# Designing a minibinder against ribosome-binding factor A

The target is ribosome-binding factor A, a bacterial protein that helps the small ribosomal subunit mature.

Target sequence: MPRRERVAEAIKKEVSLIIHDELKDPRIGFVTITRVELSPDLRNAKIYYSVLGKEESHKKTKLVLDSALGYVRSLVAQRLNMRFATELMFHEDRSTEYSVHIEEIINEIKEQHGDK

The site spans two helical stretches, around target K12–D21 and I102–H113, a strand at F30–T34, and nearby loops. The binder has 63 residues and begins without a reliably modelled position on the target.

Starting binder: MKWSSKEELFELAIEIARKFIEIAEEKGIDDFYVIFTIDGERIAVRAVDGEIVEIKVAKKEEQ

A model of the two together, with the target as the first chain:
Amino acid sequence: MPRRERVAEAIKKEVSLIIHDELKDPRIGFVTITRVELSPDLRNAKIYYSVLGKEESHKKTKLVLDSALGYVRSLVAQRLNMRFATELMFHEDRSTEYSVHIEEIINEIKEQHGDK
Amino acid sequence: MKWSSKEELFELAIEIARKFIEIAEEKGIDDFYVIFTIDGERIAVRAVDGEIVEIKVAKKEEQ
Repeated sequence: MPRRERVAEAIKKEVSLIIHDELKDPRIGFVTITRVELSPDLRNAKIYYSVLGKEESHKKTKLVLDSALGYVRSLVAQRLNMRFATELMFHEDRSTEYSVHIEEIINEIKEQHGDK
Repeated sequence: MKWSSKEELFELAIEIARKFIEIAEEKGIDDFYVIFTIDGERIAVRAVDGEIVEIKVAKKEEQ
């Protein structure tokens, strides 16, 4: 695997872990991290994400990710031991056509366990 | 026998991830992370080639 692709995969992994472990804001809804596009000089990365849910959830998630961008960039640089902090940009991928009824899934699981 | 809330979260995470796996196959995405918050718990699921390979729950008060 070429170095650029290895670094892009490493960024995808670390960004996902940072969102999981370090971003405590509850306004982050259902987020999928699918792809990272890294420039040839490794200085710029687009992080593609998708949000499942209502338009309000998309807006809240975007606000949280954009406001955390500097923090995420700093942690990624630290964890990957890079000599410079790769500039990161979150890019929402809204081209995914899907309807996931998360509330229906939650209710179905509750019924299976006899919600008591 | 009662299920723990952690086991319920794992089942929910698996069902959500399976729904996204169906979408990912259509889009050619074969290695992705799904991150979400339920009942104050942050969950991450990694799927590779249509299979769930990792599920993590955030540790809020671990030392």

All structures and outcomes here are computational predictions, and real binding may differ. Each mutant is made from and compared with the working design, the best so far. Changes always refer to binder residues.

## 1. A44L

Binder A44, in the second strand, has no established partner. Is it true that A44L leaves predicted binding unaffected?

Result: No, predicted binding rises sharply, and A44L is carried forward. L44 rests against target S16, L17 and H20. The larger hydrophobic side chain probably fills space beside this helix that alanine cannot reach.

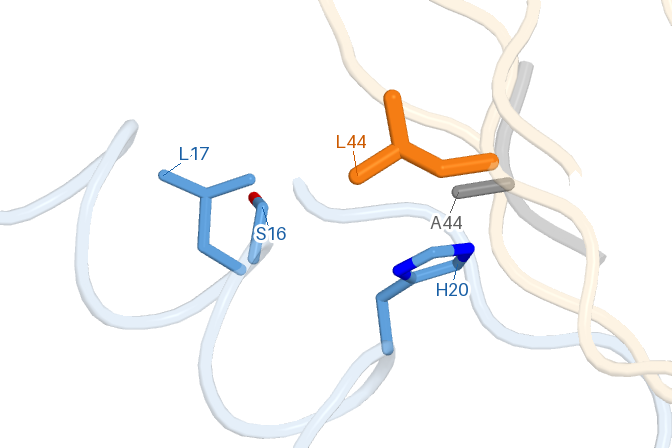
A44L beside target S16, L17 and H20, with the old side chain gray, the new one orange and target residues blue. Only one of the repeated predictions is pictured each time, with dashes for its possible hydrogen bonds; only those that persist from model to model count as bonds in the text.

## 2. W3Q

Binder W3, in the N-terminal loop, makes no lasting target contact. Can you tell whether W3Q compromises predicted binding?

Result: Predicted binding is intact, but no better, so W3 stays. Glutamine also finds no partner, suggesting that this position contributes little in the current pose.

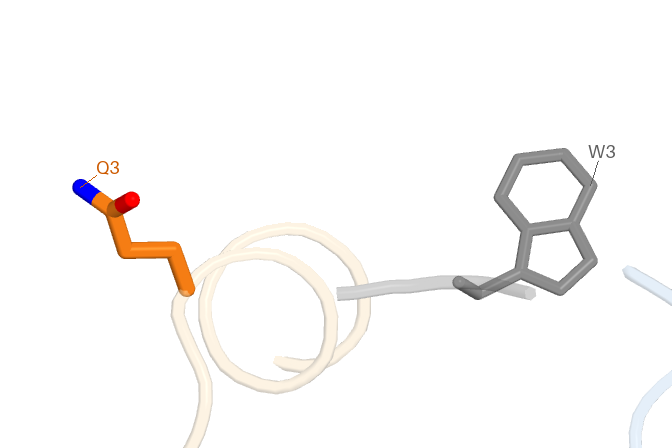
W3Q, with the old binder overlaid on the new pose and no target residue near enough to draw.

## 3. Y33F

Binder Y33, in the first strand, lies against target K12, K13 and S16 and pairs its backbone with target I33. Does Y33F undermine the modelled interface?

Result: No, it keeps pace, and the working design stands. Phenylalanine preserves these contacts, so the hydroxyl appears dispensable.

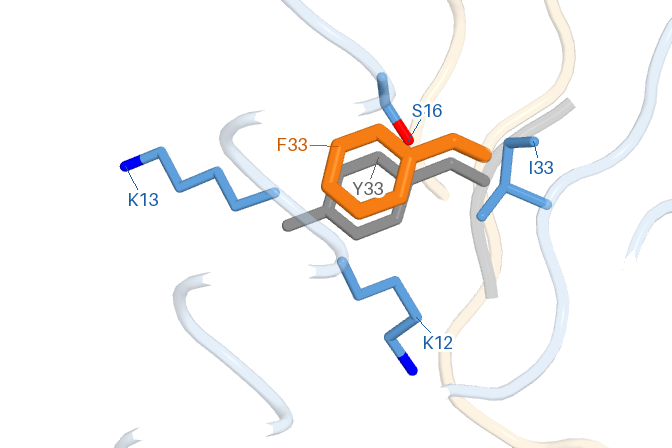
Y33F with target K12, K13, S16 and I33.

## 4. K27Y and D31H

Binder K27, in the first helix, grazes target S95, while the backbone of binder D31, in the first strand, hydrogen-bonds to target K12. Do K27Y and D31H leave predicted binding unaffected?

Result: No, predicted binding drops steeply, and both are discarded. The mutant has no dependable placement. Losing an acid near target K12 may hurt, but the bulky tyrosine could equally be responsible.

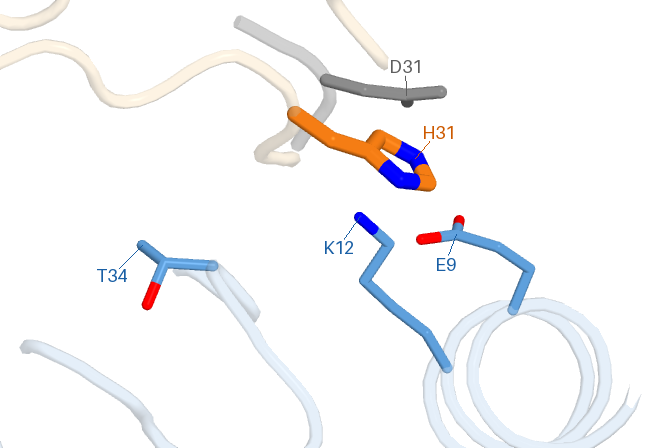
D31H overlaid on the working design's pose, near target E9, K12 and T34.

## 5. L12N and D31A

Binder L12, in the first helix, touches target I106 and I109, and binder D31 bonds to target K12. Do L12N and D31A compromise predicted binding?

Result: Yes, severely, and neither is kept. The model cannot place this mutant with confidence. Polar asparagine is probably ill suited to an isoleucine surface, though its effect cannot be separated from that of D31A.

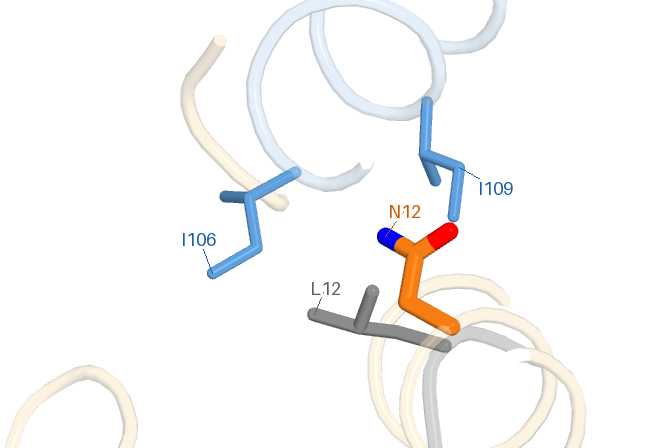
L12N overlaid on the working design's pose, near target I106 and I109.

## 6. M1H, T37V and A58K

These binder positions make only glancing contacts: loop residue M1 with target D115 and K116, strand residue T37 with target I28 and G29, and loop residue A58 with target H20. Do M1H, T37V and A58K undermine the modelled interface?

Result: No, the mutant holds level and is not adopted. K58 hydrogen-bonds to the backbone of target D21, V37 remains marginal, and H1 has no regular partner. Gains and losses along the binder's helix may cancel.

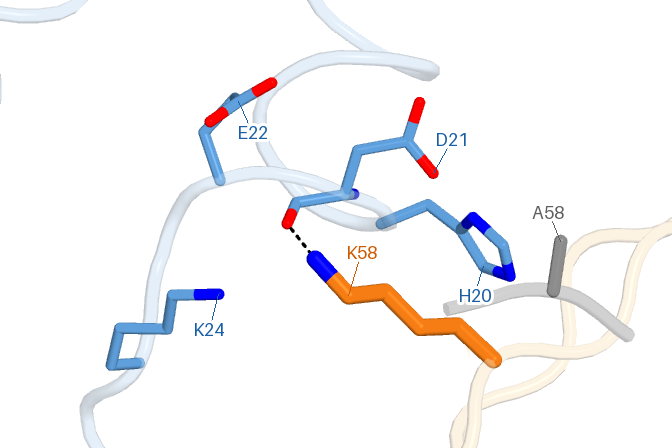
A58K with target H20, D21, E22 and K24.

## 7. I29A and D31S

Binder I29, in a loop, leans on target T34, and binder D31 bonds to target K12. Is it true that I29A and D31S leave predicted binding unaffected?

Result: No, predicted binding drops, and both are rejected. A29 loses target T34, while S31 keeps the backbone bond. Lost packing or lost charge could explain the decline.

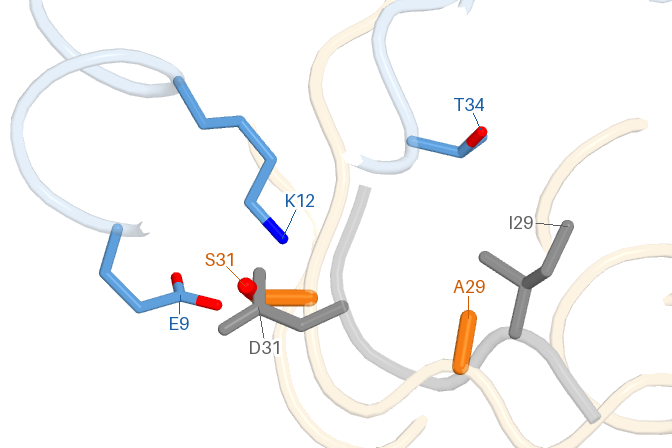
D31S and I29A with target E9, K12 and T34.

## 8. S4P, E15K and V57L

In the binder's loops, S4 has no regular partner and V57 skims target H20; in its helix, E15 touches target I105. Do S4P, E15K and V57L compromise predicted binding?

Result: They strengthen it, and all are carried forward. K15 lies along target I105 and I109 and forms a salt bridge with target E108. The L57 backbone bonds to target H20. P4 has no steady contact, but binder W3 now reaches target I106 and K110. Charge matching is a plausible contributor, although no change is isolated.

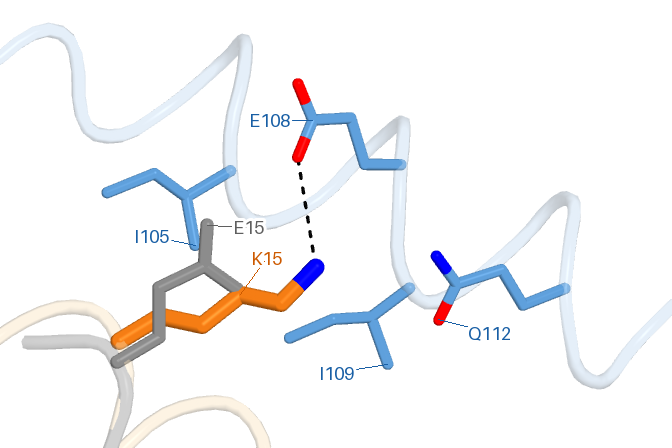
E15K with target I105, E108, I109 and Q112.

## 9. M1H

Binder M1 now brushes target G114. Does M1H alone undermine the modelled interface?

Result: No, it performs about equally, and the working design stands. H1 makes no persistent contact, as might be expected of a flexible chain end.

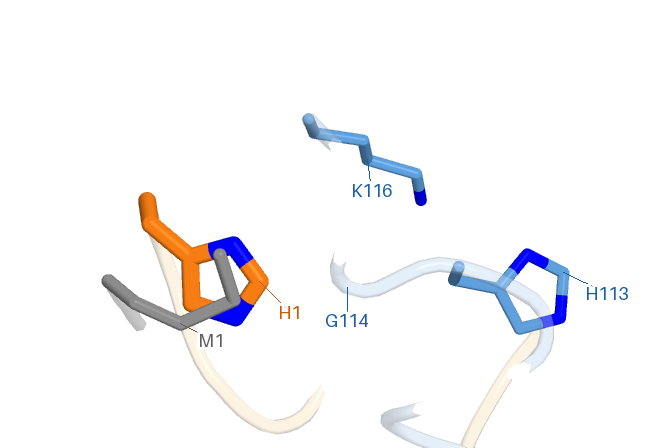
M1H near target H113, G114 and K116.

## 10. T37V

Binder T37 now hydrogen-bonds to the backbone of target I28 and pairs its own backbone with target G29. Does T37V leave predicted binding unaffected?

Result: No, predicted binding falls, so T37 stays. Valine keeps the backbone pairing but lacks the hydroxyl that bonds to target I28. That bond was absent from the working design used for mutant 6, which may explain why valine was tolerated there.

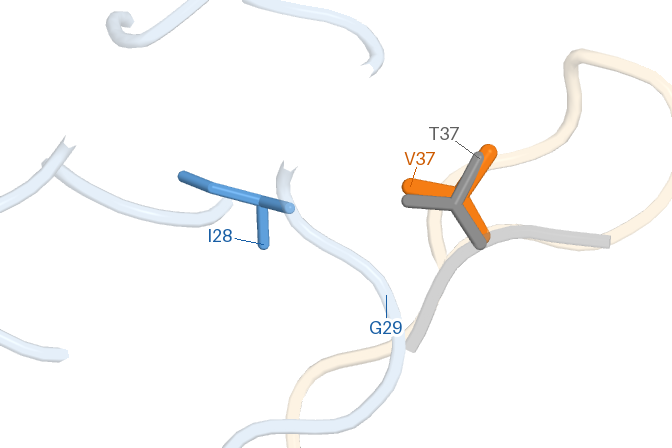
T37V with target I28 and G29.

## 11. I23V

Binder I23, in the first helix, sits against target Y98. Can you tell whether I23V compromises predicted binding?

Result: Predicted binding is intact but unimproved, so I23 remains. Valine touches target T96 and Y98, suggesting that either branched hydrophobic residue fits.

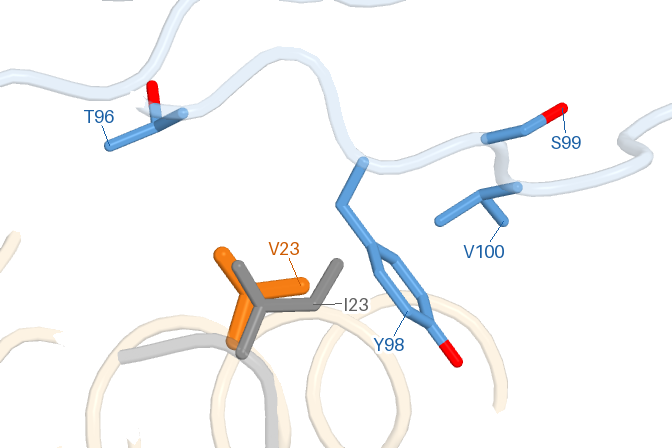
I23V with target T96, Y98, S99 and V100.

## 12. L57G

The backbone of binder L57 hydrogen-bonds to target H20. Does L57G undermine the modelled interface?

Result: No, it keeps pace, without replacing the working design. Glycine only grazes target H20, so neither this bond nor the leucine side chain seems essential.

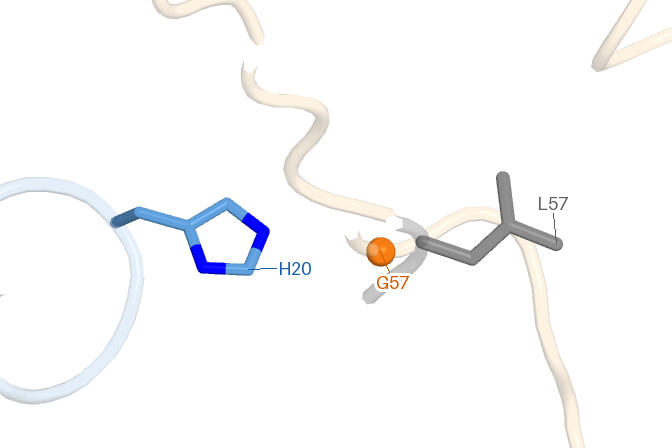
L57G beside target H20.

## 13. F32I, R42Q and L44R

In the binder's strands, F32 touches target T32, and L44 covers target S16, L17 and H20. Binder R42 hydrogen-bonds to the backbone at target I19, L23 and D25 and lies against target H20 and I28. Do F32I, R42Q and L44R leave predicted binding unaffected?

Result: No, predicted binding collapses, and all are discarded. No convincing pose emerges. Glutamine probably cannot reproduce arginine's bonding network, and R44 puts charge where leucine fitted, but the blame cannot be apportioned.

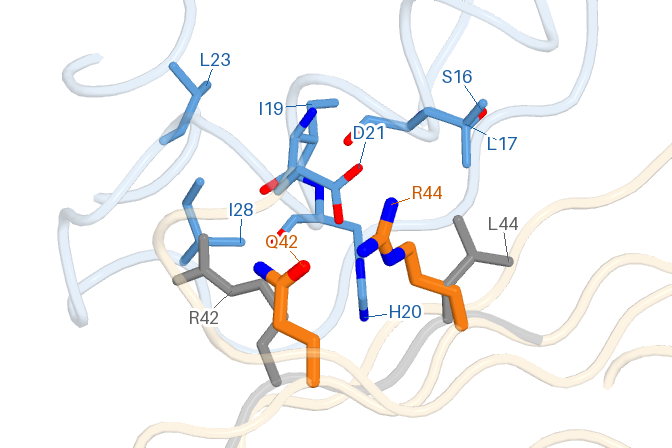
R42Q and L44R overlaid on the working design's pose, near target S16, L17, I19, H20 and L23.

## 14. I16V

Binder I16, in the first helix, nestles against target F30 and I102. Does I16V compromise predicted binding?

Result: No, predicted binding is about the same, and I16 stays. Valine retains both partners, so this hydrophobic patch apparently tolerates a slightly smaller residue.

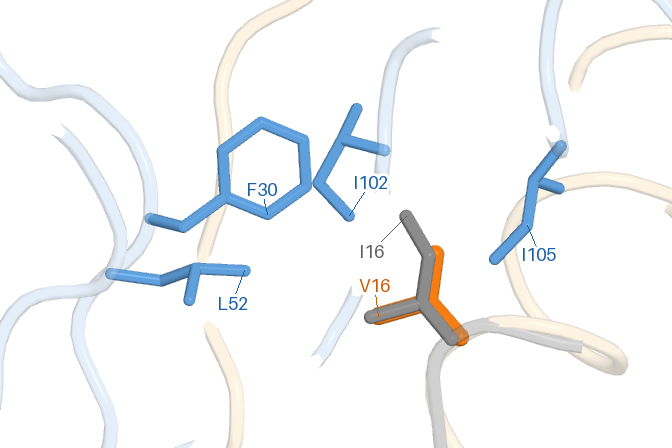
I16V with target F30, L52, I102 and I105.

## 15. M1L and F32Q

Binder M1 brushes target G114, and binder F32 rests on target T32. Do M1L and F32Q undermine the modelled interface?

Result: Yes, the mutant fares worse and is dropped. L1 finds no steady partner, while Q32 hydrogen-bonds to target T32. A polar bond may be a poor substitute for aromatic packing here, though M1L is not ruled out.

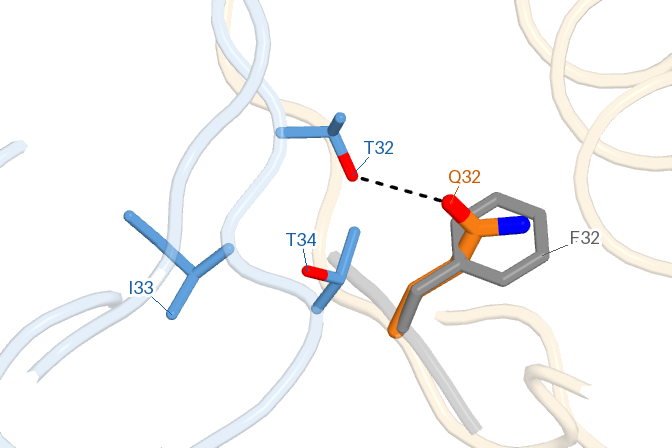
F32Q with target T32, I33 and T34.

## 16. M1F, Y33D and L57T

Binder M1 skims target G114, binder Y33 covers target K12, K13 and S16, and binder L57 bonds to target H20. Is it true that M1F, Y33D and L57T leave predicted binding unaffected?

Result: No, predicted binding falls steeply, and none is kept. D33 keeps the strand pairing and bonds to target S16, but no longer covers the lysines. F1 has no lasting contact, and T57 only grazes target H20. Since positions 1 and 57 tolerate other changes, the missing ring is the likeliest cause.

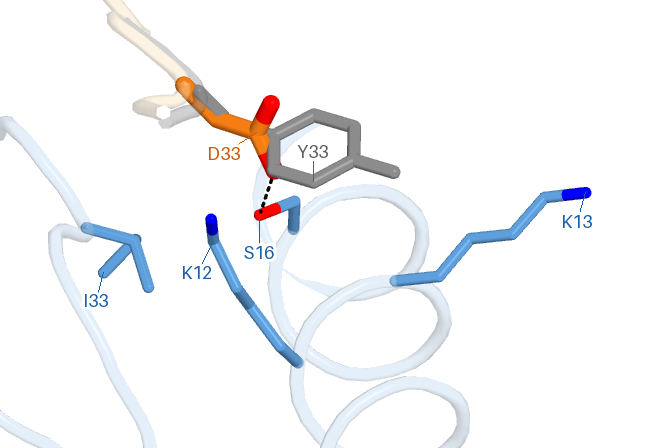
Y33D with target K12, K13, S16 and I33.

## 17. M1H and A24L

Binder M1 brushes target G114, while binder A24, in the first helix, has no regular target contact. Do M1H and A24L compromise predicted binding?

Result: They strengthen it greatly, and both are kept. L24 reaches target Y98, while H1 merely skims target D115. Because M1H alone made little difference, the gain probably comes from leucine extending the hydrophobic contact with that ring.

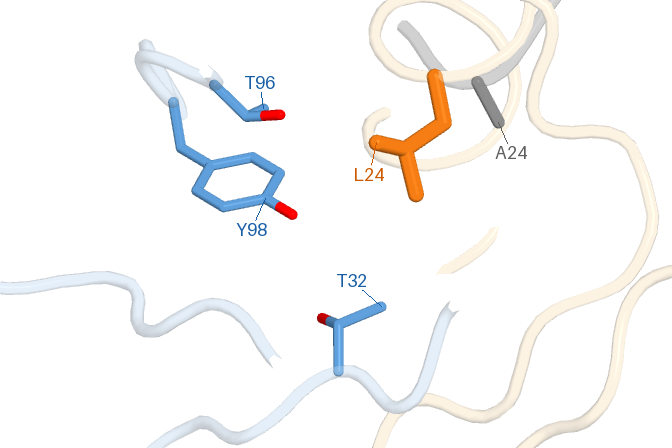
A24L with target T32, T96 and Y98.

## What this target wants

The best design is mutant 17, carrying M1H, S4P, E15K, A24L, A44L and V57L. It has a confidently modelled interface and is predicted to bind far better than the starting binder.

Final binder: HKWPSKEELFELAIKIARKFIEILEEKGIDDFYVIFTIDGERILVRAVDGEIVEIKLAKKEEQ

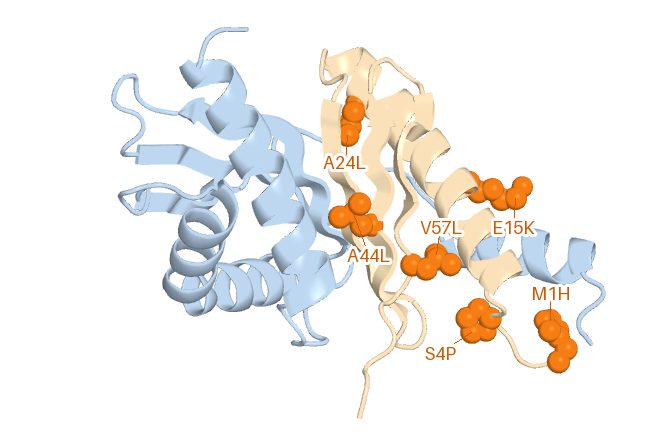
The final complex, with the target pale blue, the binder pale orange and side chains that differ from the start as orange spheres.

The predictions most clearly favor leucine over alanine at binder 44, against target S16, L17 and H20, and at binder 24, against target Y98. Hydrophobic binder residues L12, I16, F20 and I23 line the target surface running from I109 through F30 to Y98, with valine tolerated at 16 or 23.

Along the paired strands, the predictions favor an aromatic ring at binder 33 and threonine's hydroxyl at binder 37. Evidence from combined changes also supports keeping binder I29 and F32 near target T34 and T32, and binder R42 against the target backbone at I19, L23 and D25. In the final model, binder K15 and D31 form salt bridges with target E108 and K12, respectively.

The predictions argue against polar or charged replacements at binder 12, 32, 33 and 44, and against removing D31 or R42, although each was tested only alongside other changes. Binder positions 1 and 57 appear more forgiving.